# Side-chain replacements in a minibinder against a CN hydrolase domain-containing protein

The target was a CN hydrolase domain-containing protein from Rhabditida.

Target sequence: MESTIGHPVFQTAFGKIAVNICYGRHHPQNWMMFALNGAEIIFNPSATTGDLSEPLWGIEARNAAIANHCFTVAINRVGTEHFPHEFTSGNGLPAHHDFGHFYGSSYIAAPDGSRTPALSRTKDGLLIAELDLNLCRQTKDSWGFRMTQRLEMYAKLFEKAARPDYKPDIRKET

Starting binder sequence: MSTFSEEEAEEIEAEIRESSDDDDDFLVLEFSDDDDGKYVVFIRDRHTGDRPVIILAVYYDNN

Folding the sequences together gives this model.
């Protein structure tokens, strides 16, 4: 258990690393908290399928790399999720019916918005890249002080917006 | 960030296979999946210490 450990960053000889697990990729605040804690490389190990999520895959970790001045490593398995056989008496489902297709497509994204070509959707492969971690600092130098000032503002705004009685600021013209 | 030609990638792949878990010149991360396999991230230095450049490799290991 799990998701209550916060957003730790681990100092290694090869950089400051963090792991944003699975569903965390959908929430910009997860990526941001790891980056605010100093992450230079954030991994997202996933086992995801489905037509709705696949178009988002190439975007979410890449945007996180840009927005947070870090490298992101999006990792997704390949293969087909297997339907279990029926274990009761009746007609069982065939063992080969798909539950979904893991679409692979692992990639590495950089703080400057570049990324590697994605790995295969269907076959395991070897993804290799050379990462210059100075790029994290270089991109951050242009925006670091503004983020700090905006963070205090957004903390107050998010607290207000989280209230059940929050009224959206909608303005109409006639 | 840069990637590698097929020849360079094969040389790095051979290095990964020859490396030992006891070697402290690299870092290995493992992410298990439901099928007894795992994704392995291999990280090592590439250049001198005045430029923090690393090689990062990701592959699947079903052993």
């Amino acid at each position: 258990m799990e998701s209550t450990i916060g957003h730790p960053v681990f100092q290694t000889a090869f950089g400051k690393i963090a792991v944003n697990i699975c569903y965390g990729r959908h929430h910009p605040q997860n990526w941001m908290m790891f980056a605010l804690n100093g992450a230079e490389i954030i991994f997202n190990p996933s086992a995801t399928t489905g037509d709705l999520s696949e178009p988002l895959w190439g975007i979410e970790a890449r945007n996180a790399a840009i927005a947070n001045h870090c490298f992101t490593v999006a990792i997704n398995r390949v293969g087909t999720e297997h339907f279990p056989h029926e274990f009761t008496s009746g007609n069982g489902l065939p063992a080969h019916h798909d539950f979904g297709h893991f679409y692979g497509s692992s990639y590495i994204a950089a703080p400057d918005g570049s990324r590697t070509p994605a790995l295969s959707r269907t076959k395991d492969g070897l993804l290799i890249a050379e990462l210059d971690l100075n790029l994290c600092r270089q991109t951050k130098d242009s925006w670091g002080f503004r983020m700090t000032q905006r963070l205090e503002m957004y903390a107050k705004l998010f607290e207000k917006a989280a209230r059940p009685d929050y009224k959206p600021d909608i303005r109409k013209e006639t | 960030m840069s990637t590698f030609s097929e020849e360079e990638a094969e040389e790095i792949e051979a290095e990964i296979r020859e490396s030992s878990d006891d070697d402290d010149d690299f870092l290995v991360l493992e992410f298990s999946d439901d099928d007894d396999g795992k994704y392995v991230v291999f990280i090592r230095d590439r250049h001198t210490g005045d430029r923090p450049v690393i090689i990062l490799a990701v592959y699947y290991d079903n052993n």

All structures and binding outcomes described here were computed, and none was measured experimentally.

## Design 1

The binder replacements Leu27Glu, Asp33Glu, Arg51Lys and Ala57Gln together ranked far worse than the starting design, which remained the incumbent. Leu27, on the first strand, had packed against target Thr12 and Phe14, whereas glutamate reached only Phe14. Loop residues 33 and 35 both lost their salt bridges to target Arg77, and Gln57 met target Leu126 instead of Ile128. Any of these changes could have contributed.

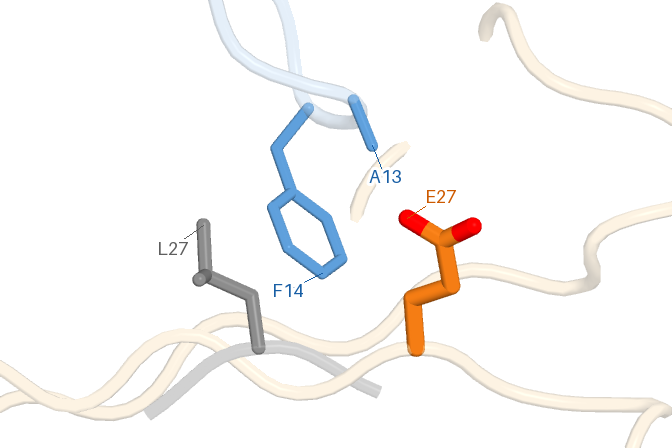
Leu27Glu near target Ala13 and Phe14, with the old binder laid onto the new pose (old side chain gray, new one orange, target residues blue). Here and below, any dashes link polar atoms that lie close in one sampled model; some don't hold up in repeat predictions, and the text doesn't count them.

## Design 2

Val53Met was predicted to be harmless, but offered no advantage and was not retained. On the binder's third strand, both side chains lay against target Glu130 and Asp132. These acidic neighbours probably gave a longer hydrophobic chain little more to bury.

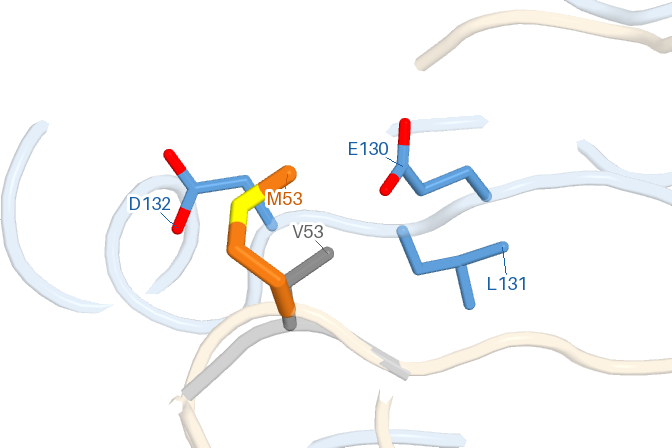
Val53Met beside target Glu130, Leu131 and Asp132.

## Design 3

With Phe4Ile, Asp24Glu, Asp35Glu and Leu56Phe, computed binding fell sharply below the incumbent's. No reliable pose emerged, so the new contacts were unknown. Binder Leu56 had sat on the third strand against target Phe43, Val73 and Leu131, where an aromatic ring may have been too bulky.

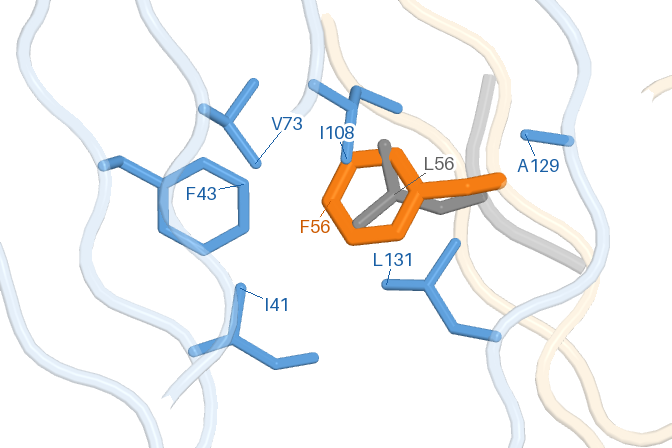
Leu56Phe among target Ile41, Phe43, Val73, Ile108, Ala129 and Leu131.

## Design 4

Asp45Trp, Leu56Ile and Tyr60Asn were jointly predicted to be very harmful, and the binder could not be placed with confidence. In the incumbent, binder Asp45 had touched target Phe14 from a loop, and Tyr60 had rested on target Asp124. Isoleucine preserved hydrophobicity at position 56, but its effect could not be separated from the two more drastic replacements.

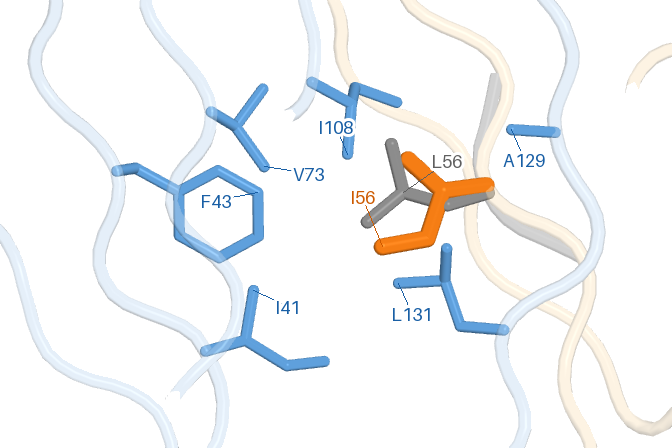
Leu56Ile with target Phe43, Val73, Leu131 and their neighbours.

## Design 5

The combination of Phe4Tyr, Leu29Glu, Phe31Gln and Tyr60Arg was predicted to destabilize the complex severely. On the binder's first strand, Leu29 had covered target Ile17 and Phe43, and Phe31 had covered target Val19, Phe43, Pro45 and Ile75. Neither polar successor held a stable contact, and the pose shifted. Arg60 formed a backbone hydrogen bond with target Asp124, apparently little compensation for the lost hydrophobic packing.

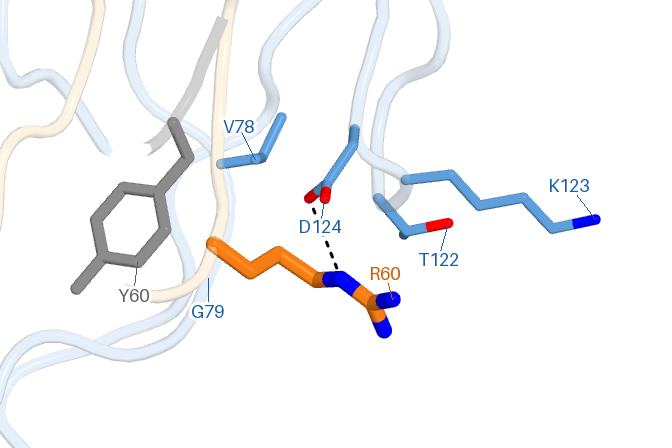
Tyr60Arg near target Val78, Lys123 and Asp124, with the old binder laid onto the new pose.

## Design 6

Tyr39Glu, Val41Pro and Leu56Phe ranked far below the incumbent and left the pose uncertain. On the second strand, binder Tyr39 had packed on target Ile75, Asn76 and Arg77, while binder Val41 had met target Phe43. Proline lacks the amide hydrogen used in strand pairing, so the binder's own sheet may also have suffered.

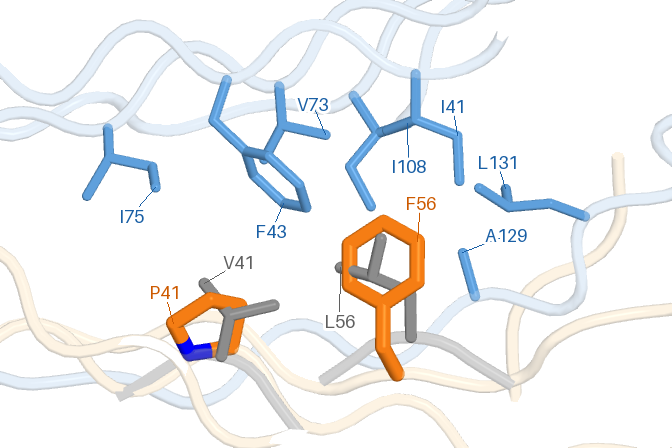
Leu56Phe and Val41Pro near target Phe43, Val73, Ile75 and Leu131.

## Design 7

Computed binding went down with Asp35Ala, Arg44Gln, Ile54Leu and Leu56Met. Alanine removed the salt bridge from binder position 35 to target Arg77. Leu54 and Met56 kept their backbone hydrogen bonds to target Leu131 and Ala129, respectively, and Met56 additionally reached target Ile41 and Ile108. Broader packing at this position was not enough to displace the incumbent.

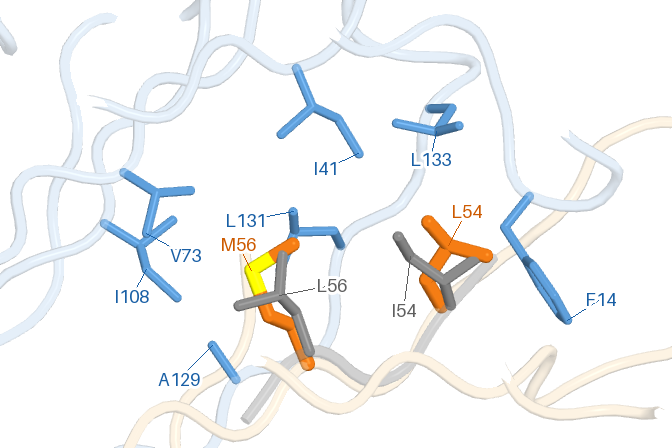
Leu56Met and Ile54Leu near target Phe14, Ile41, Ile108, Leu131 and Leu133.

## Design 8

Phe4Trp, Asp34Glu, Asp45Gln and Pro52Ala, all in binder loops, were predicted to be strongly harmful as a set. Phe4 had lain across target Ile128, Ala129 and Glu130, and Pro52 against target Leu133 and Asn134. Tryptophan may have crowded the first site, but without a dependable pose this remained conjecture.

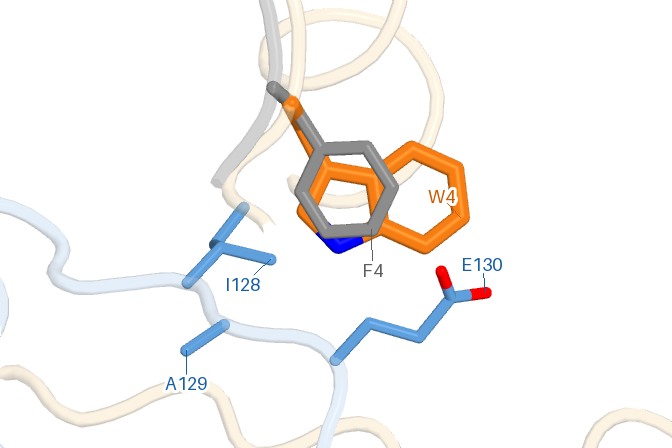
Phe4Trp beside target Ile128, Ala129 and Glu130.

## Design 9

The design carrying Glu13Ala, Asp25Ile, Ile43Leu and Arg51Gln ranked much worse than the incumbent. Binder Glu13, in the helix, had packed on target Leu126, and binder Ile43, on the second strand, on target Phe14. The other two residues had been peripheral. No convincing arrangement was obtained, and the old contacts did not single out a cause.

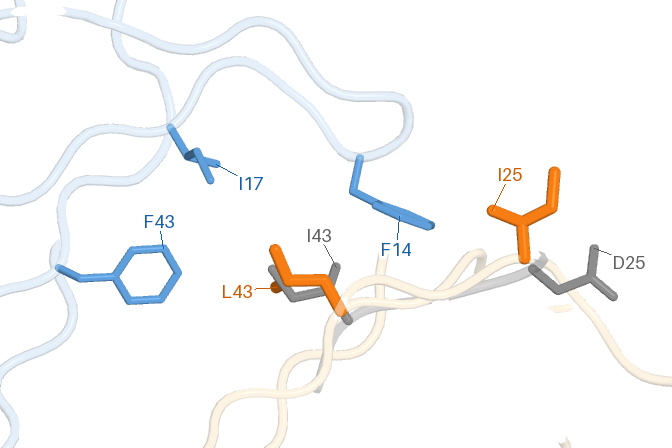
Ile43Leu and Asp25Ile near target Phe14, Ile17 and Phe43.

## Design 10

Ile54Met alone was predicted to destabilize the complex greatly and was discarded. This third-strand residue kept its backbone hydrogen bond to target Leu131 and its contact with Phe14, while its other packing partner changed from Leu131 to Leu133. Such modest differences did not explain so large a loss. Beta-branched isoleucine may support the strand better than methionine or leucine, which would also fit Design 7.

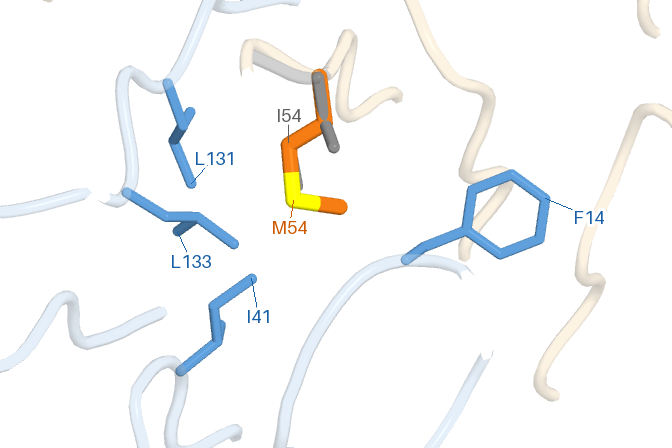
Ile54Met among target Phe14, Ile41, Leu131 and Leu133.

## Design 11

Together, Phe4Met, Phe31Met, Val41Glu and Ala57Ile lowered computed binding relative to the incumbent. Binder Met31 kept target Phe43 and Pro45 but lost Val19 and Ile75, and binder Glu41 no longer packed on Phe43. Ile57 extended to target Leu126 as well as Ile128, while the helix lost its contacts with them through Ile12 and Glu13. Thinner coverage of the hydrophobic face was a plausible cause.

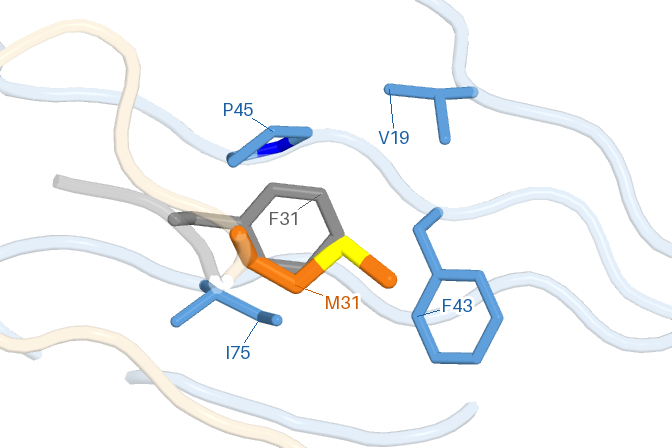
Phe31Met facing target Val19, Phe43, Pro45 and Ile75.

## Design 12

The single replacement Ala57Ser ranked far worse than the incumbent. The alanine methyl group on the third strand had packed on target Ile128, whereas serine only grazed Leu126, Leu127 and Ile128. Binder Tyr60 also lost its contact with target Asp124. A hydroxyl group is costly to desolvate and probably suited these nonpolar surroundings poorly.

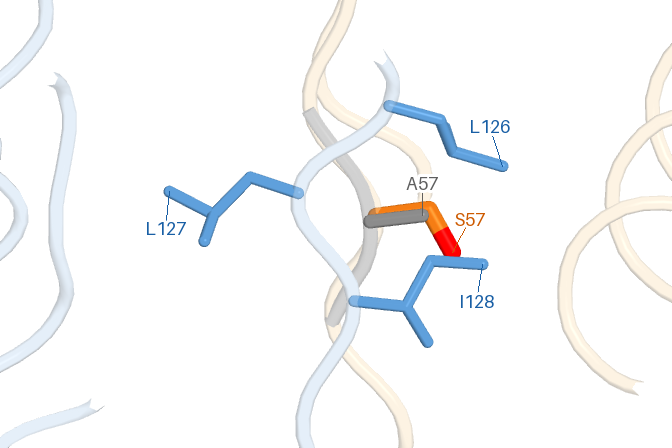
Ala57Ser beside target Leu126, Leu127 and Ile128.

## Design 13

Asp25Gln, Asp34Ser and Pro52Asn were predicted to be helpful, and all three passed into a new incumbent. Binder Asn52 preserved the backbone hydrogen bond to target Leu133 and the contact with Asn134, while binder Ile54 took over the packing on Leu133. Loop positions 25 and 34 remained largely clear of the target. Removing two charges from a very acidic binder may have helped, although the contacts offered no clear explanation.

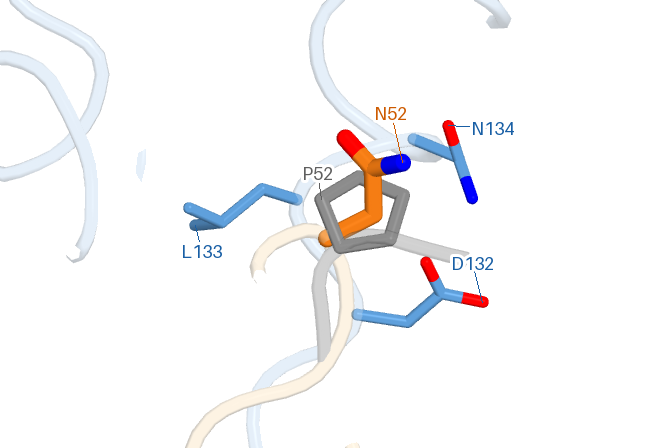
Pro52Asn near target Asp132, Leu133 and Asn134.

## Design 14

Met1Phe, Leu29Asn, Tyr39Phe and Leu56His sent computed binding far below the new incumbent's, with no trustworthy pose. Binder Met1 had nestled among target residues including Phe71, Ile108, Ala110 and Leu131, a site that a rigid ring might fit poorly. The other replacements put polar groups at two hydrophobic positions and removed the Tyr39 hydroxyl, a likely source of hydrogen bonds to the target backbone.

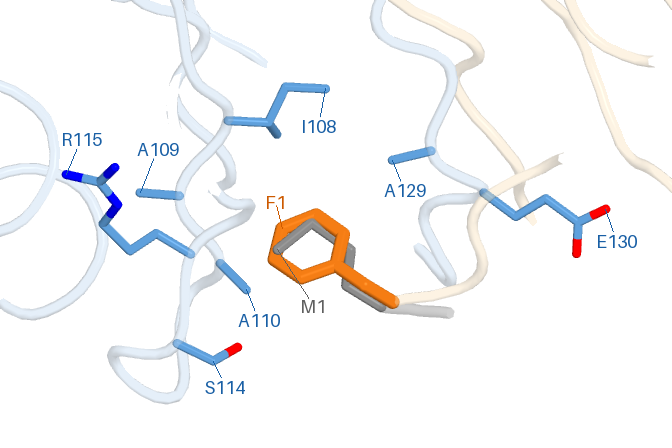
Met1Phe near target Ile108, Ala109, Ala110, Arg115 and Ala129.

## Design 15

Ser2Thr, Glu13Leu, Phe31Ala and Leu56Met were predicted to be highly destabilizing and were set aside. The binder shifted, with Ala31 touching only target Ala47 in place of the hydrophobic patch around Phe43. Met56 moved to target Leu126 and Ile128 and lost the backbone hydrogen bond to Ala129. Since methionine had kept that bond in Design 7, the missing Phe31 ring was a reasonable suspect.

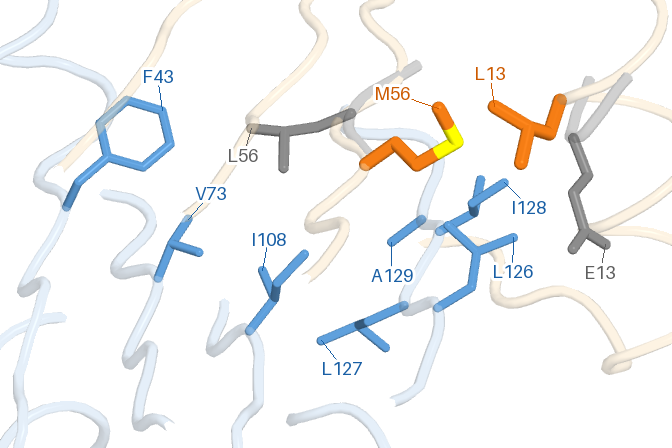
Leu56Met and Glu13Leu with target Phe43, Val73, Leu126, Ile128 and Ala129.

## Design 16

Ser2Arg raised computed binding and was carried forward. Near the binder's N-terminus, serine had formed both a backbone and a side-chain hydrogen bond with target Glu130. Arginine kept the backbone bond, packed along the glutamate and formed a salt bridge with it. The gain belonged to this replacement alone and most likely reflected charge complementarity.

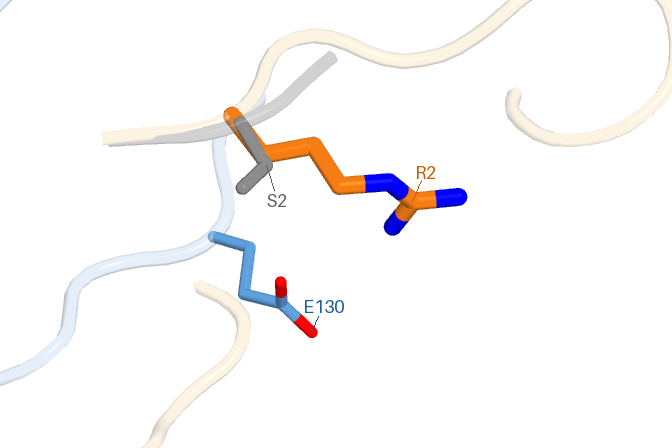
Ser2Arg beside target Glu130.

## Design 17

With Phe4Leu, Ile12Val, Gln25Arg and Leu56Val, the design ranked better and became the incumbent. Binder Leu4 kept its predecessor's contacts with target Ile128, Ala129 and Glu130, Val12 still met Ile128 from the helix, and Arg25 remained peripheral. Val56 gave up target Ile41 and Val73 but retained Phe43, Leu131 and the backbone bond to Ala129. Binder Asp35 gained a salt bridge to target Arg77, and Tyr39 gained contacts with target Pro45 and Ser46. Smaller hydrophobic side chains may have let the binder settle more favorably, but none could be credited individually.

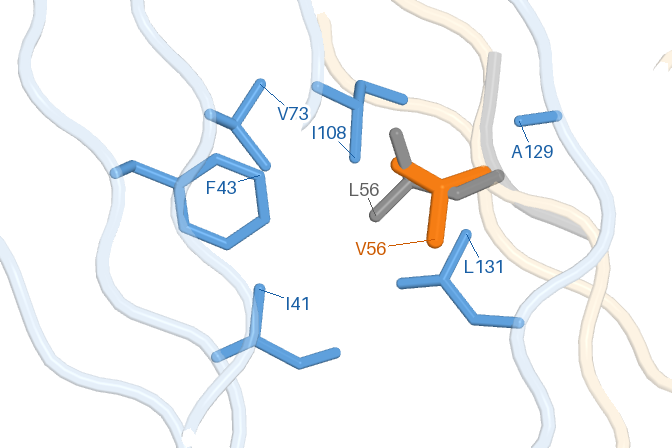
Leu56Val with target Ile41, Phe43, Val73, Ala129 and Leu131.

## Design 18

Asp23Asn, Arg46Val and Ala57Ser were predicted to do considerable harm to the incumbent. In the binder loop, Val46 still touched target Glu130 but could not reproduce arginine's salt bridge, and the bridge from binder Asp35 to target Arg77 also disappeared. Ser57 did pack on target Ile128 this time, suggesting that its earlier penalty reflected polarity more than simple loss of contact.

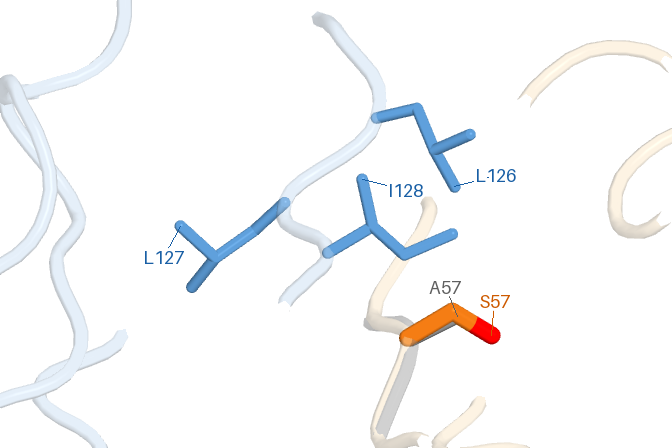
Ala57Ser near target Leu126, Leu127 and Ile128.

## Design 19

Computed binding dropped steeply with Arg51Tyr, Ala57Ser and Tyr60Asp, and the incumbent stood. Binder Arg51 had packed on target Phe14, while Tyr60 had both packed on and hydrogen-bonded to target Arg77. The pose was too uncertain to show whether aspartate paired with that arginine. Ser57, already unfavorable alone, may have accounted for much of the decline.

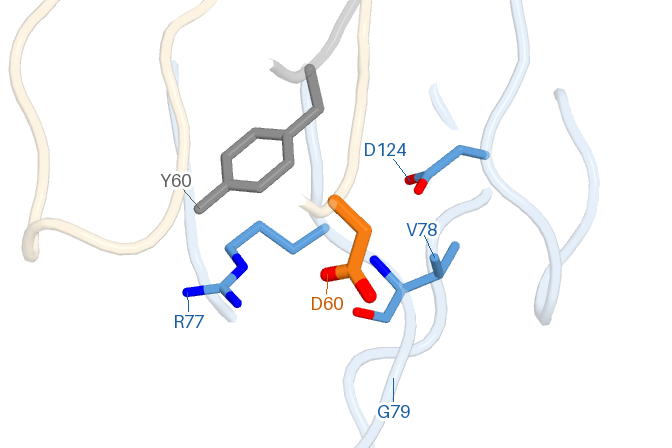
Tyr60Asp near target Arg77, Val78, Gly79 and Asp124, with the variant laid onto the earlier design's pose.

## The resulting binder and the target's preferences

Design 17 was the best overall and ranked far better than the start, with a confidently predicted interface. It carried Ser2Arg, Phe4Leu, Ile12Val, Asp25Arg, Asp34Ser, Pro52Asn and Leu56Val.

Final binder sequence: MRTLSEEEAEEVEAEIRESSDDDDRFLVLEFSDSDDGKYVVFIRDRHTGDRNVIIVAVYYDNN

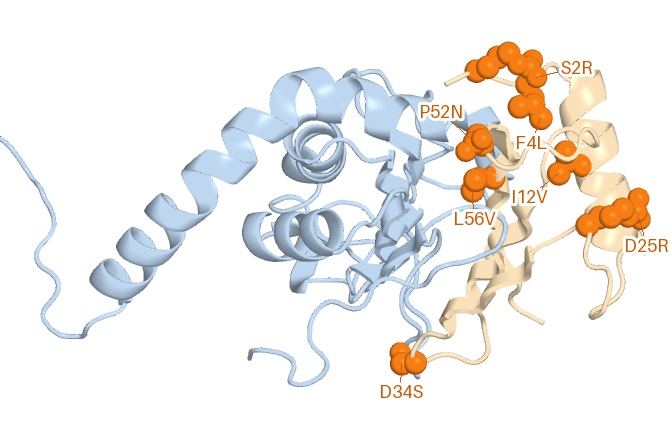
The whole final complex, with the target pale blue, the binder pale orange and side chains that differ from the start as orange spheres.

The predictions favored a binder whose residues 52, 54, 56 and 58 paired through their backbones with target Leu133, Leu131, Ala129 and Leu127. Along this strand they preferred compact nonpolar side chains: isoleucine at 54, valine or leucine at 56, alanine at 57 and valine at 58. Binder position 53 accepted either valine or methionine.

The target's hydrophobic face, including Phe14, Ile17, Val19 and Phe43, was covered by binder Leu27, Leu29, Phe31, Val41 and Ile43. Binder Met1 occupied the site around target Ile108, while Leu4 and Val12 met target Ile128. At the margins, the predictions favored binder arginines at 2 and 46 opposite target Glu130, and aspartates at 33 and 35 with tyrosines at 39 and 60 around target Arg77.

The clearest replacements to avoid were Ile54Met and Ala57Ser, each predicted to be very harmful alone. On the weaker evidence of combined replacements, the predictions also disfavored polar residues on the hydrophobic face, rings at position 56, loss of the Phe31 ring and removal of the salt bridges.